# A nanobody loop on a pyridoxamine 5'-phosphate oxidase family protein

The surface covered by this nanobody combined one face of a helix, an aromatic patch, an acidic loop and strands bearing both kinds of charge. It belonged to a pyridoxamine 5'-phosphate oxidase family protein from Acidimicrobiia.

Target sequence: MSKAVDLDQLATVIGEFPFAFLVSVAEDASPHVLSVLPRFESGTLVVDGVGRHTQANVGASGRATLVWPPTDPADFSLIVDGAATCVGSTLRIEPTSGIYHRPAVDADGTRTGSDCAPISSPTP

Starting nanobody: EVQLLESGGGLVQAGDSLRLSCAASGRTFSIKSMGWFRQAPGKEREFVAAILLSGGSTYYADSVKGRFTISRDNAKNTVYLQMNSLKPEDTAIYYCAASPSSLLKILSREDLYDYWGQGTQVTVSS

The predicted pose of the binder on its target:
């Protein structure tokens, strides 16, 4: 299993992104995706004003994912998975894993896959 | 492909100043950020400073804030690290690194840089 998410690094880096997509999954595996402006509060990511589909999906699964897309499509996205709960329309996500992700390219600019790194200090 | 070449290292006394240079060549138009890392004997390589080549925004490790200044000369494809008030614990090999990313604060992570120089030795005697 990977290391815990570095919450200080996460709090610092999300400010470099203008918005995120929130992903929740219904019991039939259907994804539900919306644009959100998450905030960071005491180690928890918070999304206000989530709708009934998100509330139902999170109530059933206990999980949610946030994806911060970069302004430059070749730059890193930030992707955070977590344990999620709703109280009313307020969604709280406790990060359990997180990565920086971008398309990988070779010296000629040909796409070769993905570059990924965890949002955590490297393990010795 | 981008090549990075550090220069300006040497032996100095505690309290002295030193300026490192890193010249970039090759496909430099693809690079948006450059940074400095250092590795002391027996220690992990650590972040020192990073700069966005466009606009000149900077980011520093806490251990060097107020003493070190990163700067750029885009006409020469060169970045500099001005190191003032040097201490023996600043003794290390200093590496220049470059990235196409403009997400400056994640570039404290060495694993997110694409290109690396071979390093220049800085030794600070007490």
């Amino acid at each position: 299993m990977s290391k815990a998410v570095d919450l200080d690094q996460l709090a610092t880096v999300i400010g470099e992104f203008p918005f995120a997509f929130l992903v929740s999954v219904a019991e039939d595996a259907s994804p539900h995706v919306l644009s959100v402006l998450p905030r960071f509060e005491s180690g928890t990511l918070v999304v206000d004003g989530v709708g009934r589909h998100t509330q139902a999906n999170v109530g059933a699964s206990g999980r949610a994912t946030l994806v911060w897309p970069p302004t430059d499509p070749a730059d890193f996205s930030l992707i955070v998975d977590g344990a999620a709960t709703c109280v009313g329309s307020t969604l709280r996500i406790e990060p359990t894993s997180g990565i920086y992700h971008r398309p990988a390219v070779d010296a000629d600019g040909t796409r070769t896959g993905s570059d990924c790194a965890p949002i955590s200090s490297p393990t010795p | 492909e981008v090549q990075l070449l550090e220069s300006g290292g040497g032996l100095v006394q505690a309290g002295d100043s030193l300026r490192l240079s890193c010249a970039a060549s090759g496909r430099t138009f693809s690079i948006k950020s450059m940074g400095w890392f250092r590795q002391a004997p027996g220690k992990e390589r650590e972040f020192v400073a990073a700069i966005l080549l466009s606009g000149g925004s900077t980011y520093y490790a806490d251990s060097v804030k107020g003493r070190f200044t990163i700067s750029r000369d885009n006409a020469k494809n060169t970045v500099y690290l001005q190191m003032n008030s040097l201490k023996p614990e600043d003794t290390a090999i200093y590496y220049c690194a470059a990235s196409p990313s403009s997400l400056l604060k994640i570039l404290s992570r060495e694993d997110l840089y694409d290109y690396w120089g071979q390093g220049t030795q800085v030794t600070v005697s007490s």

Numbering runs sequentially along each chain and follows no antibody scheme. Structures and outcomes alike were computed, not measured, with each effect reflecting how a predicted interface was rated.

The binder worked mainly through CDR3, whose L103, I106 and L112 gathered around target F76. Salt bridges joined binder K32 to target D72 and binder D114 to target R102. Each mutant was built from, and compared with, the best design so far, called the parent sequence.

## The aromatic patch and neighboring helix

The first change, L112Y, replaced a binder leucine that rested against target F76. The mutant ranked far worse and could not be placed reliably on the target. A rigid, hydroxyl-bearing ring may have been too large for the space beside that phenylalanine.

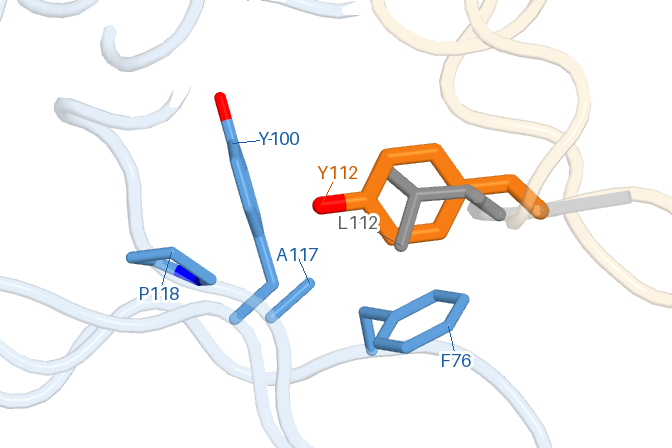
Binder L112Y near target F76, Y100, A117 and P118, with the old side chain gray, the new one orange and target residues blue. Here and below, any dashes link polar atoms that lie close in one sampled model; the text goes by what most predictions agree on, which may be fewer bonds.

K105R, I106L and R109D were made together. Binder K105 had lain along target T12 and E16, I106 had met target V13, F76 and Y100, and R109 had hydrogen-bonded to target Q9 and the P118 backbone. Predicted binding was greatly reduced, and no dependable pose emerged. An aspartate side chain cannot donate hydrogen bonds as arginine does, which was one possible cause among the three changes.

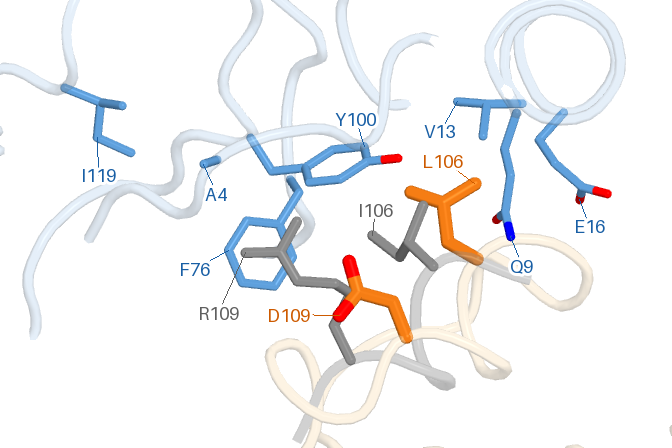
Binder R109D and I106L with target Q9, V13, E16, F76 and Y100.

L103Y, I106T and L112I altered the binder's aliphatic cluster around target F76, in which L103 also touched target F17 and D75. This mutant scored far below the parent sequence, and its position on the target was uncertain. The added hydroxyls and altered branching probably disturbed a close hydrophobic fit.

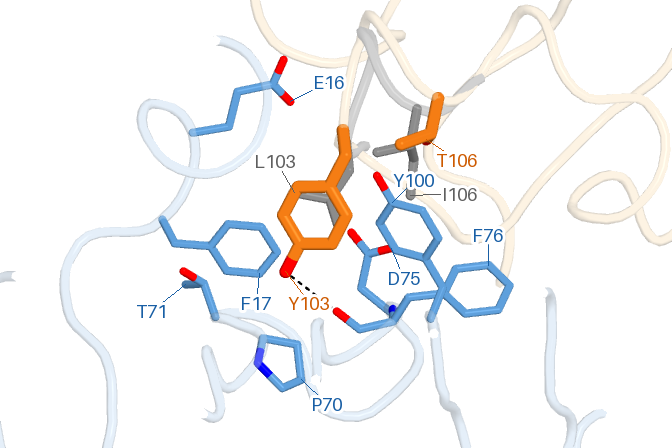
Binder L103Y and I106T with target F17, D75, F76 and Y100.

## The charged strands and acidic loop

P100R replaced a binder proline that only grazed target R102. The change was computed to be favorable and entered the parent sequence. The arginine formed a salt bridge with target D115, which apparently outweighed the cost of bringing a positive charge near target R102.

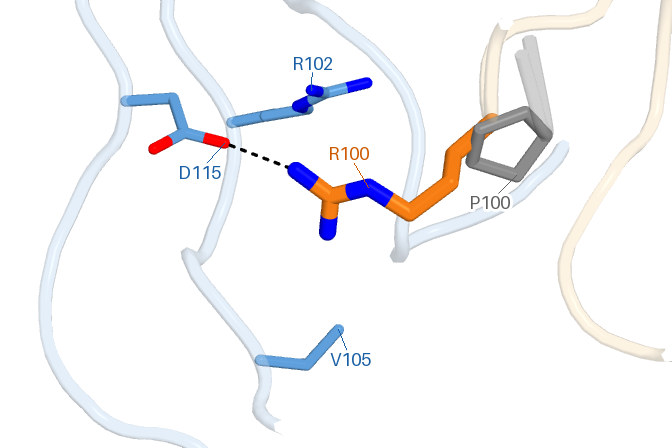
Binder P100R with target R102, V105 and D115.

Binder S101 hydrogen-bonded to target D75 and sat against target F76. With S101F, the design ranked worse. The ring reached target F76 and Y100, but the pose shifted, and both this position and the backbone of binder S102 lost their bonds to target D75. Aromatic contact seemed a poor exchange for that polar anchoring.

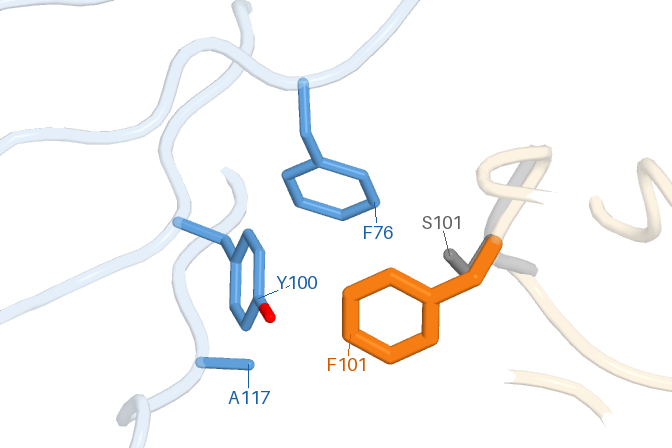
Binder S101F with target F76, Y100 and A117, the old binder overlaid on the new pose.

D111E lengthened an acidic binder side chain that had no consistent partner on the target. Predicted binding was improved, and the change was kept alongside P100R. The glutamate just reached target A117, while binder K105 lost its backbone hydrogen bond with target E16. These contacts did not readily explain the gain.

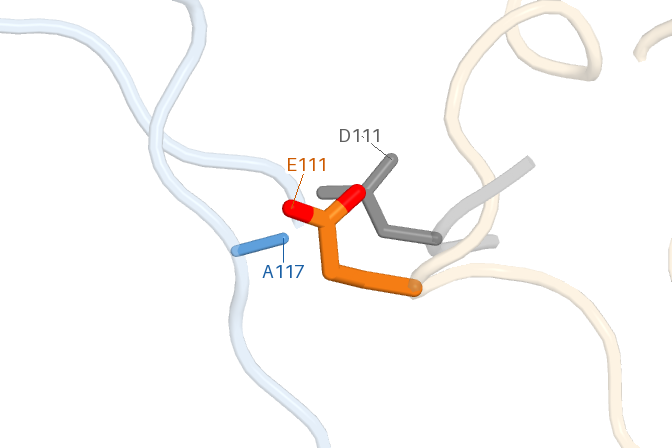
Binder D111E beside target A117.

## Between the polar rim and the hydrophobic center

R109L replaced a binder arginine that lay against target Q9 and hydrogen-bonded to the backbone of target P118. The mutant was expected to be a much weaker binder. Leucine contacted target Y100 but could not supply the hydrogen bond, and binder I106 and L112 lost contact with target F76 and Y100, respectively. A polar attachment at the rim may therefore have helped seat the center.

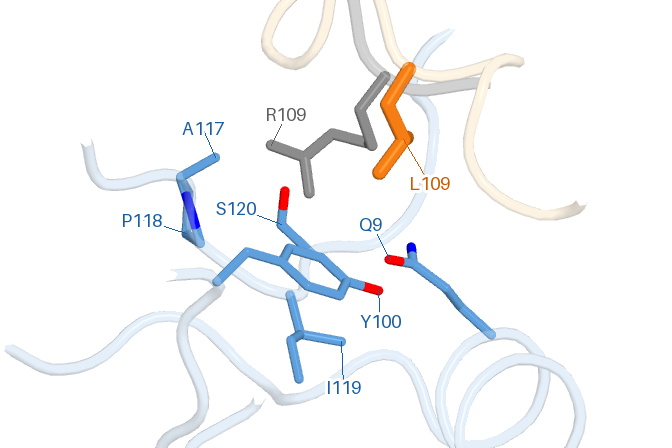
Binder R109L with target Q9, Y100, A117 and P118.

G55D in CDR2 was combined with L103R and K105R. The binder's glycine had no lasting contact, its leucine touched target F17, D75 and F76, and its lysine touched target T12 and E16. The combination ranked far worse and yielded no trustworthy complex. Placing a charge between the target's phenylalanines was a plausible cause, although L103R was never tested alone.

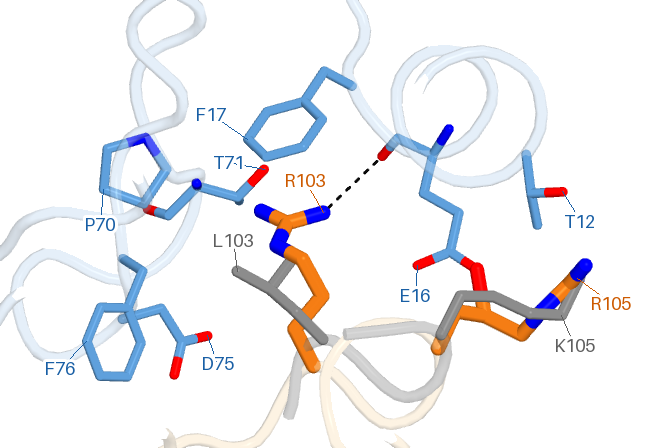
Binder L103R and K105R with target T12, E16, F17, D75 and F76.

S101T, L103F and I106K changed binder residues that all bordered target F76, including the serine bonded to target D75. The set was computed to be strongly unfavorable, leaving the binding geometry unresolved. Lysine probably suited the site formed by target V13, F76 and Y100 poorly, since burying a charge is costly, but either companion change could have contributed.

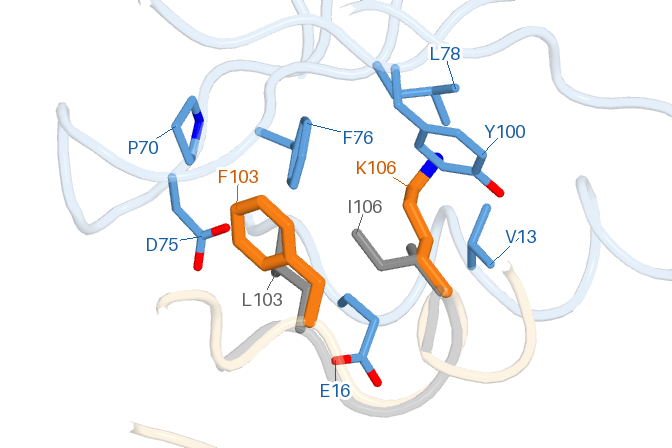
Binder L103F and I106K overlaid on the earlier design's pose, with target V13, D75, F76 and Y100.

R100P restored the binder's original proline in place of the arginine paired with target D115. It scored below the parent sequence. The salt bridge disappeared, and neither relief from nearby like charges nor the return of the backbone bond between binder K105 and target E16 compensated. This supported the inference that the ion pair was useful, with either aspartate or glutamate at binder position 111.

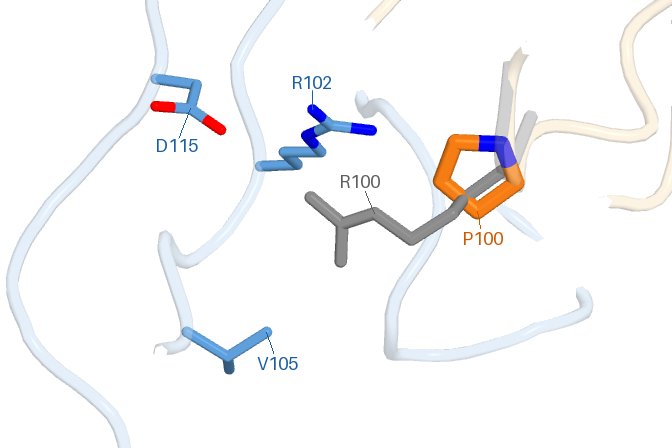
Binder R100P with target R102, V105 and D115.

L103F was then made alone, at the binder leucine nestled against target F17, D75 and F76. Predicted binding was sharply reduced. The phenylalanine touched target E16, F17 and D75 but no longer F76. Hydrophobicity alone appeared insufficient here, since a flat ring did not reproduce the fit of a branched leucine.

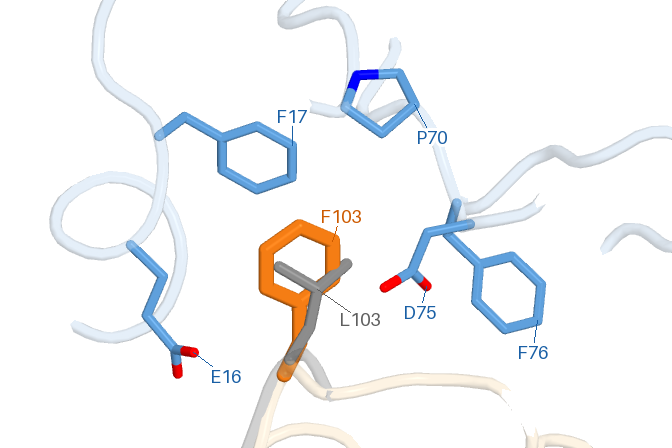
Binder L103F with target E16, F17, P70, D75 and F76.

## The helix face and flanking hydrogen bonds

Y59P, S101D and R109M came together. Binder Y59 in CDR2 had brushed target T12, while binder S101 and R109 had bonded to target D75 and the P118 backbone, respectively. The mutant ranked far worse, with no reliable arrangement to inspect. Aspartate could have repelled target D75, methionine lacked a side-chain hydrogen-bond donor, and proline might have distorted CDR2, but these effects could not be separated.

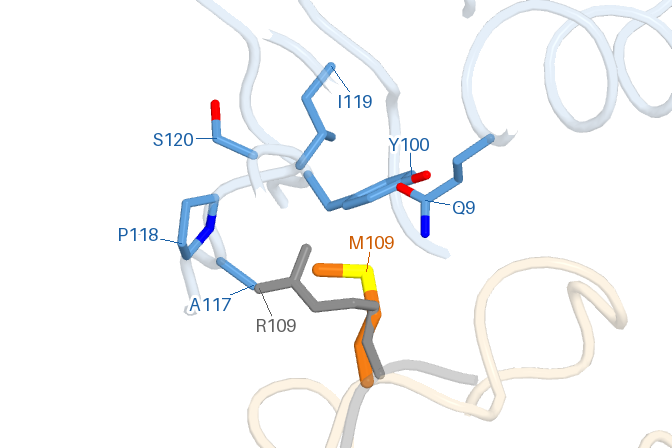
Binder R109M with target Q9, Y100, A117 and P118.

L104V shortened a binder residue linked to target E16 by a backbone hydrogen bond. Predicted binding was essentially unchanged, and the parent sequence kept its leucine. Valine made only glancing contact with target E16, while binder Y59 settled against target T12. The leucine side chain probably contributed little that valine could not.

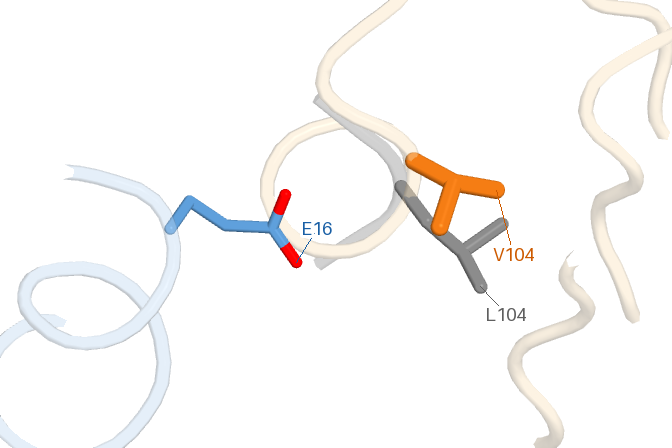
Binder L104V beside target E16.

S101N put an amide in place of the binder hydroxyl that bonded to target D75 next to F76. It scored far below the parent sequence. Asparagine still touched target F76 but lost the hydrogen bond, and binder L103 slipped off F76. The site seemed to need serine's particular reach and geometry, although the contacts left unclear why asparagine cost more than the bulkier phenylalanine had.

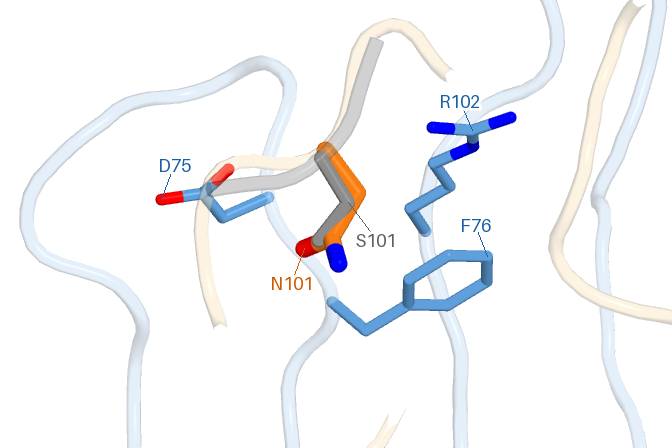
Binder S101N with target D75, F76 and R102.

S108I, R109N and E110P changed consecutive binder residues. The serine had skimmed target Q9, the arginine had engaged target Q9 and the P118 backbone, and the glutamate had no regular partner. The mutant ranked better and became the parent sequence. Binder N109 hydrogen-bonded to both target Q9 and the P118 backbone, I108 lightly touched target Q9 and T12, and P110 made no stable contact. Binder E111 also closed onto target A117, and the backbone bond with target E16 passed from binder L104 to K105. Asparagine plausibly preserved arginine's donor role while proline stiffened the loop, but no single change could be credited.

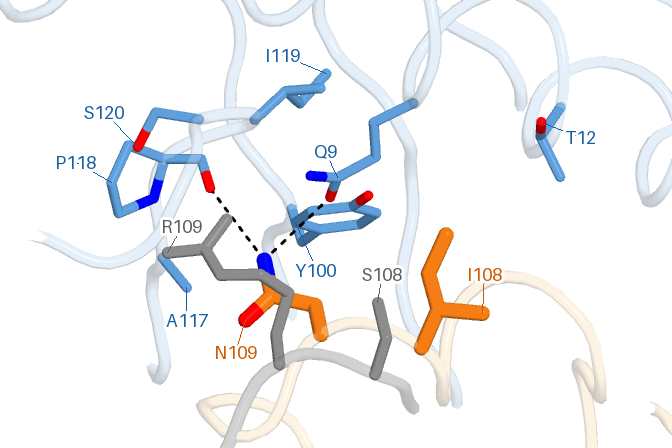
Binder R109N and S108I with target Q9, T12, Y100 and P118.

## The whole interface

The best design carried P100R, S108I, R109N, E110P and D111E. It ranked far better than the starting nanobody, and its interface was predicted with confidence.

Final nanobody: EVQLLESGGGLVQAGDSLRLSCAASGRTFSIKSMGWFRQAPGKEREFVAAILLSGGSTYYADSVKGRFTISRDNAKNTVYLQMNSLKPEDTAIYYCAASRSSLLKILINPELYDYWGQGTQVTVSS

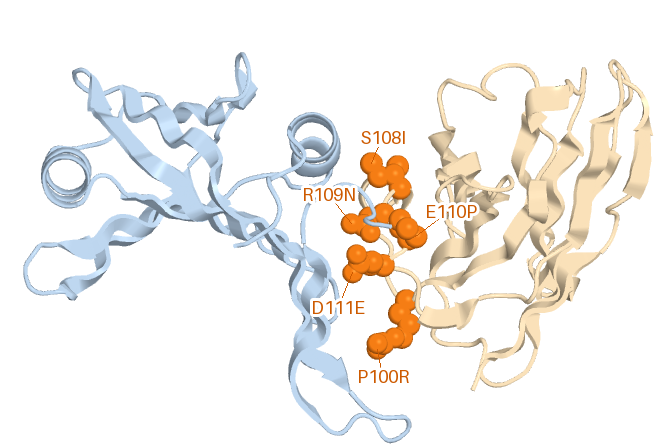
The final complex, with the target pale blue, the binder pale orange and side chains that differ from the start as orange spheres.

The predictions favored a binder that kept aliphatic L103, I106 and L112 around target F76, with the small hydroxyl of binder S101 bonded to target D75. Single changes supported this at binder positions 101, 103 and 112, whereas the case for I106 rested on its contacts and on combined changes.

At the rim, they favored arginine at binder position 100 opposite target D115, glutamate over aspartate at binder position 111, and a hydrogen-bond donor at binder position 109 facing target Q9 and the P118 backbone. Binder position 104 tolerated valine. The changes to avoid, by these predictions, were aromatic rings at binder positions 101, 103 and 112, asparagine at 101, leucine at 109 and, less certainly, charged or polar side chains within the hydrophobic cluster.